# Substitutions in a nanobody against a translation elongation factor-like protein

A tyrosine on a strand of the target, with a histidine and several aliphatic side chains nearby, marked the site for this nanobody. The target was a translation elongation factor-like protein from the Patescibacteria group. All structures and binding outcomes here were computed, and none was measured.

Target sequence: MDLPIGRVTHFYDKIGVAIVAIEKQTLKIGDKIKFSGHDQEFTQSVDSMQTEHQQIPEAKVGMVVGIQTERKVKENDRVFLVT

Starting nanobody: QVKLQQSGGGLVQPGGSLRLSCAASESITGEHTMGWYRQAPGNQRELVATINNDGSTNYADSVKGRFTISRDNAKNTVYLQMNNLEPGDTAVYYCNLVVLDYDDSLHFYWGQGTQVTVSS

Predicted complex (target, then binder):
């Protein structure tokens, strides 16, 4: 069951980090998430999150966070919590 | 340390227009995204629009066709033109900047917030 979390606002290819705006659900380290868009999708665990120069254990709705990704993603790709 | 200074909000009637501005204190020389988020009373902050340094833009579904994000690189300023405003657009609007520094660290900056009130 995929619950919407938010969307990718930018991907920094040099460091493999997607910027994700959290719009629907709190996201925690260890959650399983799916990136979907531009004719691709894939699932990964959330292994690290950062904002404001700090690694964080959770991202509440309204936050904008960097998430290390296993594959490239693109702007406006959707992010889902996989339960 | 970049600082973001916002201006341009206010009170407007439904159907009206406002333009928000957000000026960075210095030129942004790394790969970056600027954007606008908003927080209505009793709600969580939500994405409104983003613009990348290549000029590509993205919008929340609720504002597409009514809001336009743009930038003036010479002034280090991002704008949000808001047309056909509705009471549901009432919120504090926040400017956001995310920059990849030359040392491969990410820096996140937020403006102070600007109130927009749409009321008859």
């Amino acid at each position: 069951m995929d619950l919407p979390i938010g969307r990718v606002t930018h991907f920094y290819d040099k460091i493999g980090v997607a910027i994700v705006a959290i719009e629907k659900q709190t996201l925690k380290i260890g959650d399983k998430i799916k990136f979907s868009g531009h004719d691709q999708e894939f699932t990964q665990s959330v292994d690290s999150m950062q904002t404001e120069h700090q690694q964080i254990p959770e991202a509440k709705v309204g936050m904008v966070v960097g998430i290390q990704t296993e594959r490239k993603v693109k702007e406006n790709d959707r992010v889902f919590l996989v339960t | 340390q970049v600082k973001l200074q916002q201006s341009g909000g206010g009170l407007v009637q439904p159907g009206g227009s406002l333009r928000l501005s957000c000026a960075a204190s210095e030129s942004i020389t790394g790969e970056h995204t600027m954007g606008w988020y908003r927080q209505a009373p009793g709600n969580q902050r939500e994405l409104v629009a983003t613009i990348n340094n290549d000029g590509s833009t993205n919008y929340a579904d609720s504002v597409k066709g009514r809001f336009t994000i743009s930038r003036d690189n010479a002034k280090n300023t991002v704008y949000l033109q808001m047309n056909n405003l509705e009471p549901g657009d009432t919120a504090v609007y926040y400017c956001n900047l995310v920059v990849l520094d030359y040392d491969d660290s990410l820096h996140f900056y937020w403006g102070q917030g600007t109130q927009v009130t749409v009321s008859s």

Numbering ran sequentially along each chain, without an antibody scheme. Each variant was built on the best design so far and compared with it, and its substitutions were dropped unless noted.

## T to R at position 33, H to I at position 107

The model gave this variant greatly impaired binding. In CDR1, T33 had only grazed the target, whereas R33 hydrogen-bonded to target T9 and packed against T9 and H10. In CDR3, I107 still touched target H53 but lacked the histidine's hydrogen bond. That loss, or arginine's bulk, may have outweighed the gains.

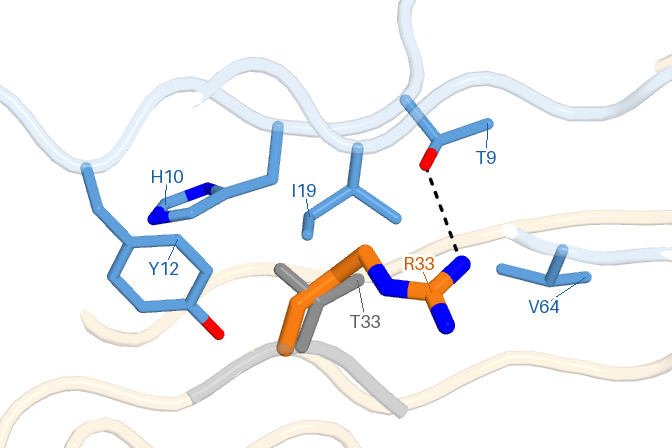
T to R at position 33 near target T9, H10 and Y12, with the old side chain gray, the new one orange and the target blue. Throughout, dashed lines are the polar contacts of just the one model drawn; the description keeps to bonds found in a majority of the models.

## E to R at position 31, D to E at position 104

These substitutions were expected to lower affinity sharply. R31 in CDR1 stayed against target Y12 but lost glutamate's hydrogen bond and packing with H10. E104 in CDR3 preserved the salt bridge to target K14, making the charge reversal at 31 the likelier cause.

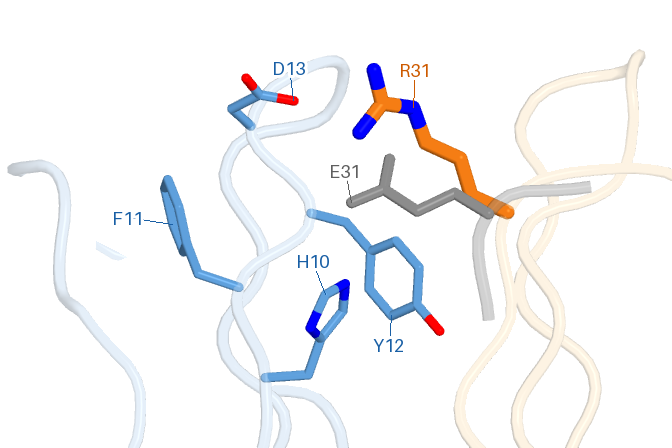
E to R at position 31 near target H10 and Y12.

## N to S at position 53, S to R at position 56

The predicted verdict was an improved binder, and both CDR2 substitutions were kept. Position 53 made no lasting contact either way. At 56, a hydrogen bond to target E75 became a salt bridge, so charge pairing plausibly supplied the gain.

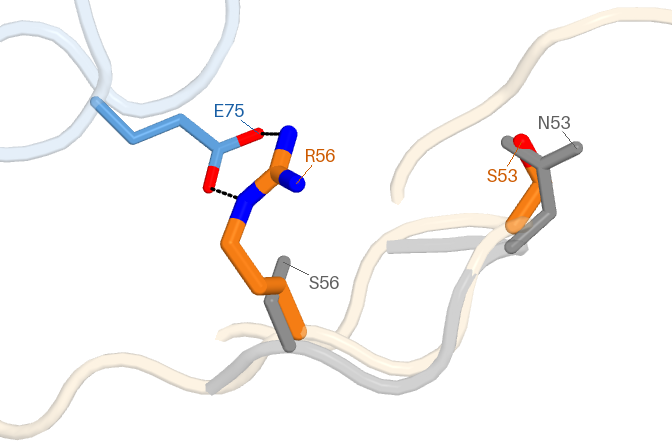
S to R at position 56 and N to S at position 53, with target E75.

## D to V at position 104, F to V at position 108

This variant was predicted to bind far less avidly, and no reliable complex emerged. D104 had paired with target K14, while F108 in CDR3 had covered target I19, T51, E52, V64 and V65. Valine offered neither the charge nor the broad ring.

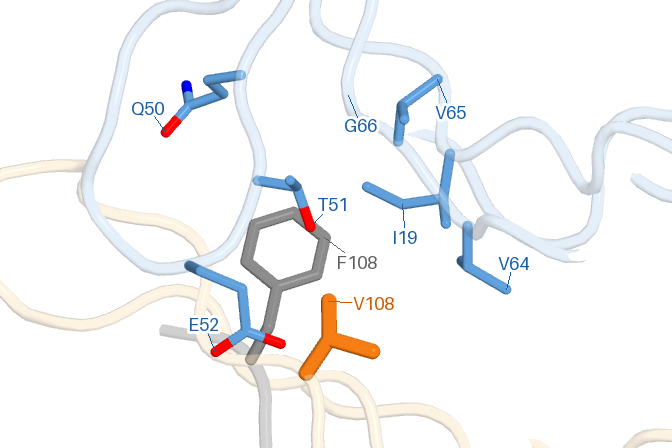
F to V at position 108 near target I19, T51, E52 and V64.

## H to S at position 32, N to K at position 52

In the model, this variant bound less strongly. Position 32 in CDR1 only brushed target Y12, before and after. In CDR2, N52 had hydrogen-bonded to target E75. K52 formed a salt bridge there and hydrogen-bonded to H10 and the T9 backbone, but binder R56 lost its own bridge, and L47 and T50 lost their packing on T9. The lysine seemed to displace useful contacts.

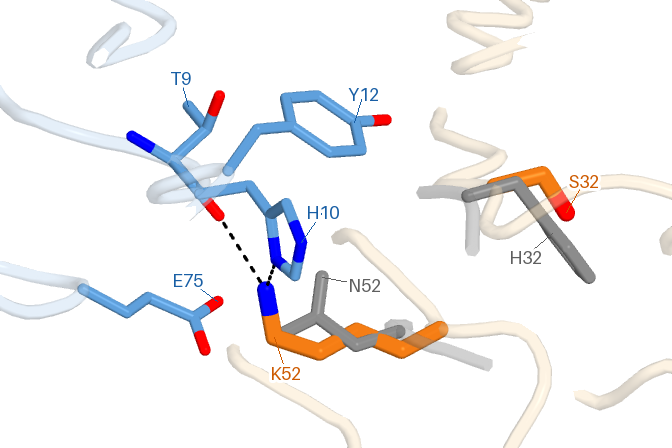
N to K at position 52 and H to S at position 32, with target T9, H10, Y12 and E75.

## H to Y at position 32, T to V at position 33

With these in place, predicted binding was stronger, and both were carried forward. Y32 remained at the fringe, while V33 packed against target T9 and H10, which threonine had only grazed. Swapping a hydroxyl for a methyl probably suited this close approach, although neither substitution was tested alone.

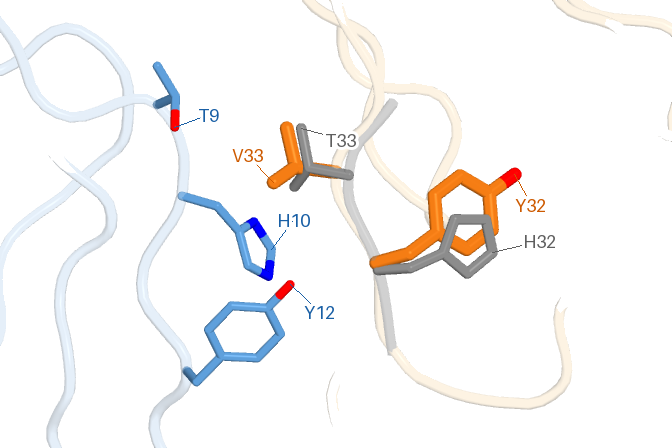
T to V at position 33 and H to Y at position 32, with target T9, H10 and Y12.

## N to Q at position 52, L to Y at position 106

The model returned impaired binding. Q52 hydrogen-bonded to target H10 and the T9 backbone, but its hydrogen bond to E75 disappeared, as did that of binder N58. In CDR3, Y106 reached target I19, Q50 and G66, giving up leucine's packing on Y12 and a backbone hydrogen bond to H53. Both larger residues may have fitted less well.

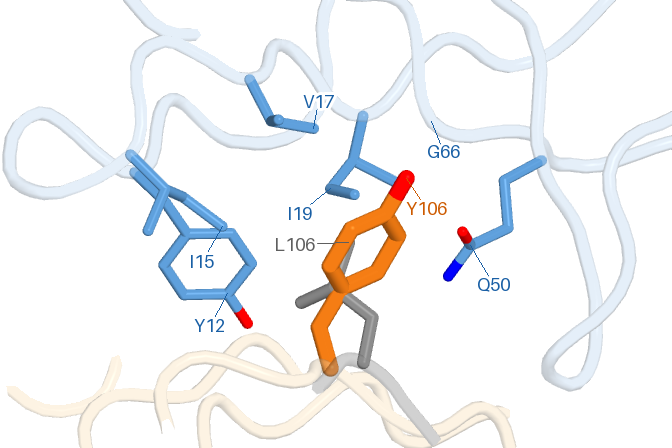
L to Y at position 106 near target Y12, I15, V17 and I19.

## Y to H at position 32, L to Y at position 100

This pair was expected to reduce affinity. The restored H32 hardly touched the target. Y100 in CDR3 retained leucine's contacts with target Y12 and I15 and added K14, but binder D104 lost its salt bridge and packing there. The ring may have crowded out the aspartate.

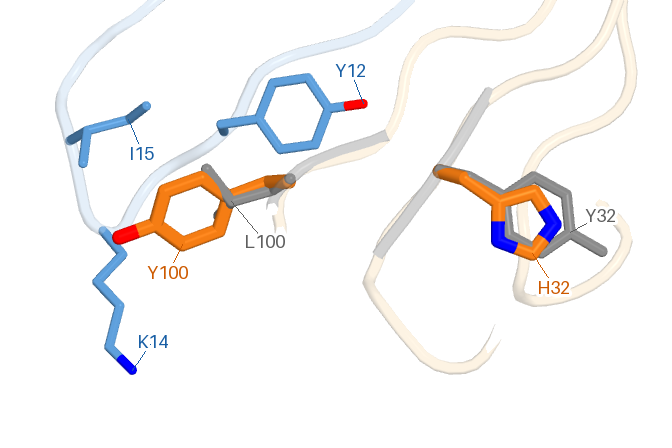
L to Y at position 100 and Y to H at position 32, with target Y12, K14 and I15.

## M to V at position 34, N to T at position 52

The computed verdict was a better binder, and both substitutions stayed. Position 34 in CDR1 had no steady contact with either residue. T52 still packed on target H10 but dropped the hydrogen bond to E75. Framework Y37 gained target A21, while L47 lost R7 and N58 lost its bond to E75. The contacts did not clearly explain the improvement.

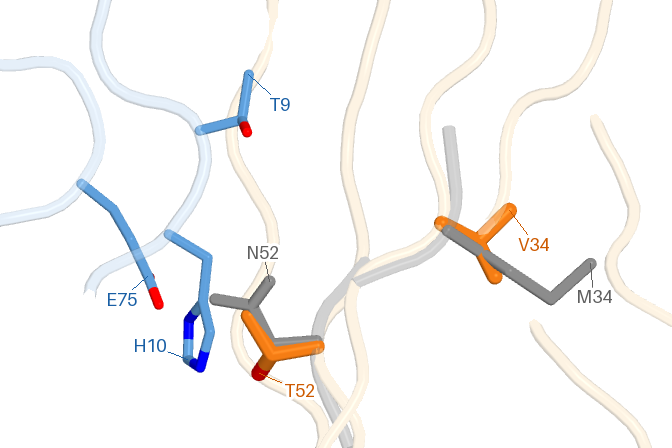
N to T at position 52 and M to V at position 34, with target T9, H10 and E75.

## T to S at position 50, F to N at position 108

This variant was predicted to bind less avidly. S50 in CDR2 only skimmed target T9, where threonine had packed. N108 hydrogen-bonded to target T51 and the V64 backbone but left I19 and V65. New polar contacts apparently did not repay the lost nonpolar packing.

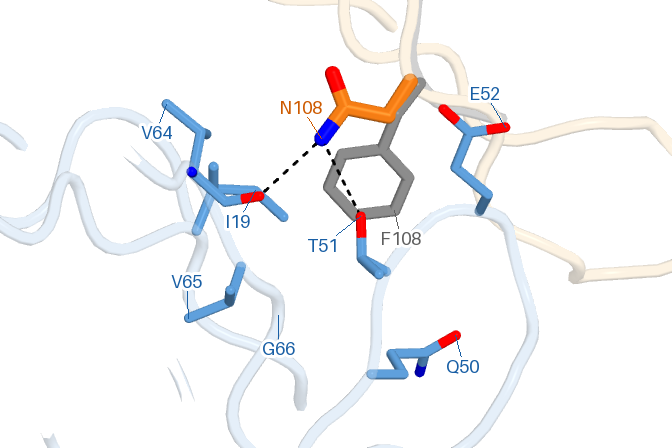
F to N at position 108 near target I19, T51, V64 and V65.

## V to M at position 99, L to N at position 106

As modelled, this variant bound much less strongly. Position 99 in CDR3 remained marginal to target Y12. N106 kept Y12 but lost leucine's contacts with target I15 and V17, and binder F108 slipped off I19. An amide was probably a poor partner for this aliphatic patch.

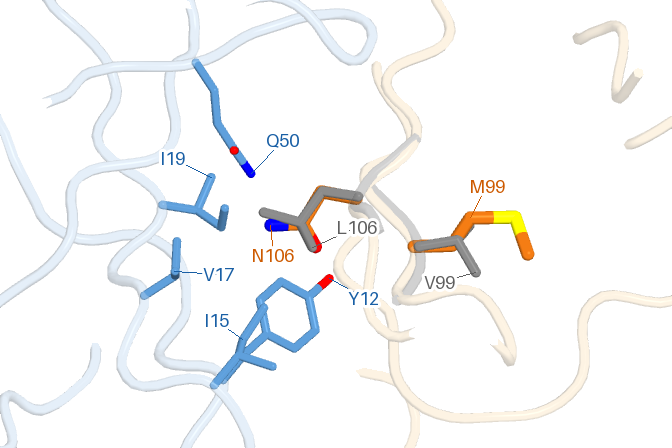
L to N at position 106 and V to M at position 99, with target Y12, I15, V17 and I19.

## V to L at position 98, L to Y at position 100

With these substitutions, predicted binding was far weaker, and the model found no dependable pose. V98 in CDR3 had packed on target Y12 and I19, with a backbone hydrogen bond to Y12, while L100 had touched Y12 and I15. The earlier Y100 variant had still docked, suggesting that even leucine was too large at 98.

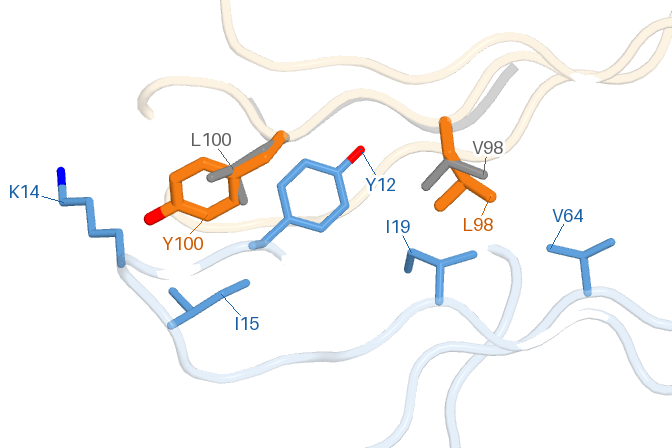
V to L at position 98 and L to Y at position 100, with target Y12, I15 and I19.

## E to L at position 31, D to V at position 104

The model reported severely impaired binding. L31 packed on target Y12 and formed a backbone hydrogen bond to it, but lost H10. V104 kept target I15 and lost K14. Both carboxylates had had polar partners that nonpolar side chains could not satisfy, a likely source of the decline.

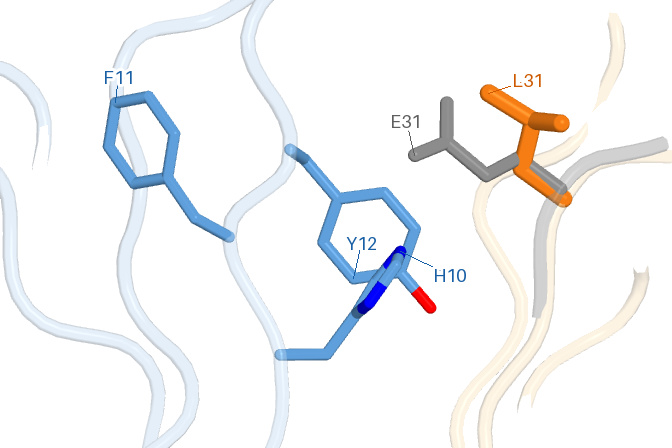
E to L at position 31 near target H10 and Y12.

## V to K at position 33, R to H at position 56

These substitutions were expected to lower affinity greatly. K33 kept target T9 and H10, adding a hydrogen bond to the T9 backbone and a salt bridge to E75. H56 lost arginine's bridge and scarcely reached E75, while binder E31 and T50 lost packing on H10 and T9, respectively. As with K52, moving the charge pair seemed to disturb its neighbors.

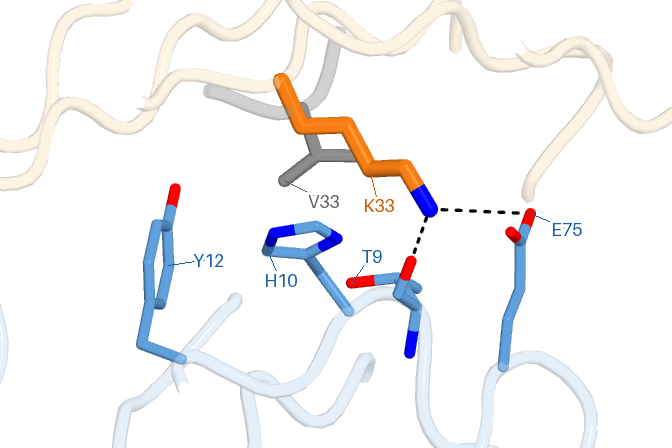
V to K at position 33 near target T9, H10 and E75.

## V to K at position 98, D to L at position 104

The predicted verdict was a much poorer binder, with no trustworthy pose. Lysine would have put a long, charged chain where valine met target Y12 and I19, and L104 could not replace the salt bridge to target K14. Either could have been responsible.

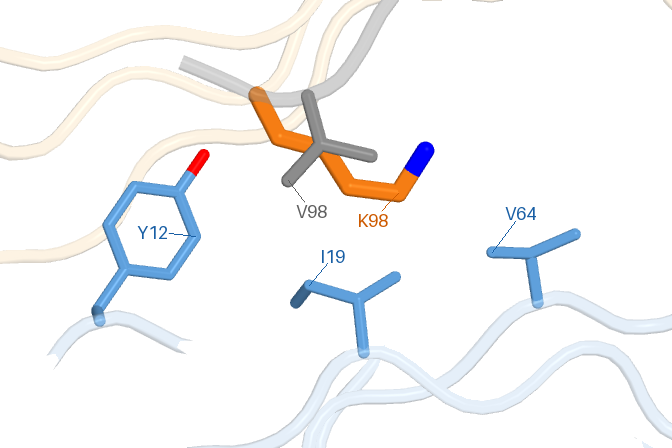
V to K at position 98 near target Y12, I19 and V64.

## R to F at position 56, V to R at position 98

This variant was predicted to bind far less avidly and could not be placed with confidence. F56 removed the charge that had paired with target E75. R98, like leucine and lysine, presumably overfilled the space beside target Y12 and I19.

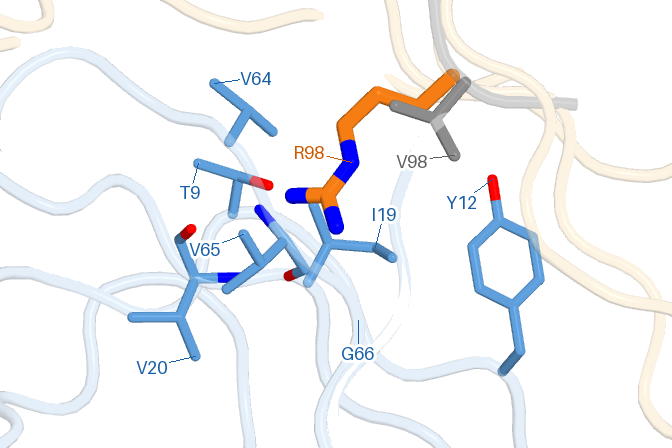
V to R at position 98, laid onto the earlier design's pose near target Y12, I19 and V64.

## E to L at position 31, T to Y at position 50

In the prediction, this variant bound much less strongly. L31 again kept target Y12 and lost H10. Y50 retained target T9, added E75 and hydrogen-bonded to the N76 backbone, but binder F108 lost I19. The missing H10 bond, shared by every replacement of E31, was a plausible cause.

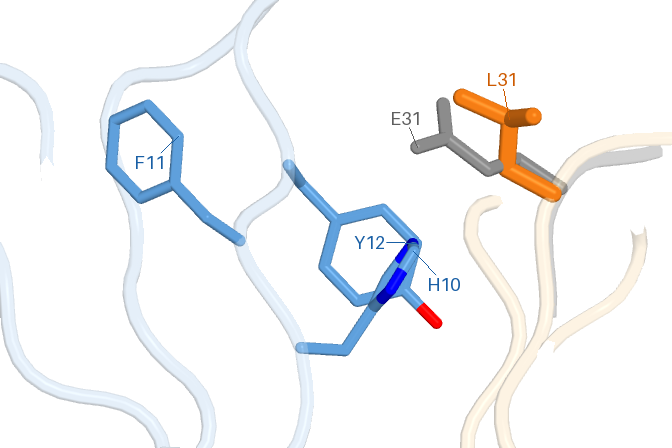
E to L at position 31 beside target H10, F11 and Y12.

## The final design

The best design carried Y32, V33, V34, T52, S53 and R56. It was predicted to bind far better than the start, with a confidently modelled interface.

Final nanobody: QVKLQQSGGGLVQPGGSLRLSCAASESITGEYVVGWYRQAPGNQRELVATITSDGRTNYADSVKGRFTISRDNAKNTVYLQMNNLEPGDTAVYYCNLVVLDYDDSLHFYWGQGTQVTVSS

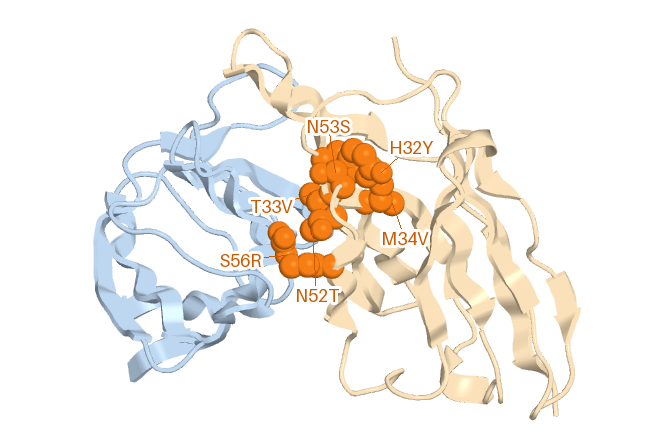
The final complex, with the target pale blue, the binder pale orange and side chains that differ from the start as orange spheres.

## What the predictions favored

Since substitutions came in pairs, these preferences remained inferences. The predictions favored nonpolar CDR3 side chains over target Y12, I15, V17, I19 and V64: a compact valine at 98, leucines at 100 and 106, and phenylalanine at 108. Framework Y37 and W110 also covered target V64.

Around that core, they favored binder E31 for target H10, an acid at 104 for K14, H107 for H53 and R56 for E75. Small branched residues at 33, 50 and 52 suited target T9 and H10.

The changes to avoid were enlarging 98 or 100, putting polar residues at 106 or 108, removing the charges at 31, 56 or 104, and pushing long side chains toward target T9 and H10, even when they added hydrogen bonds.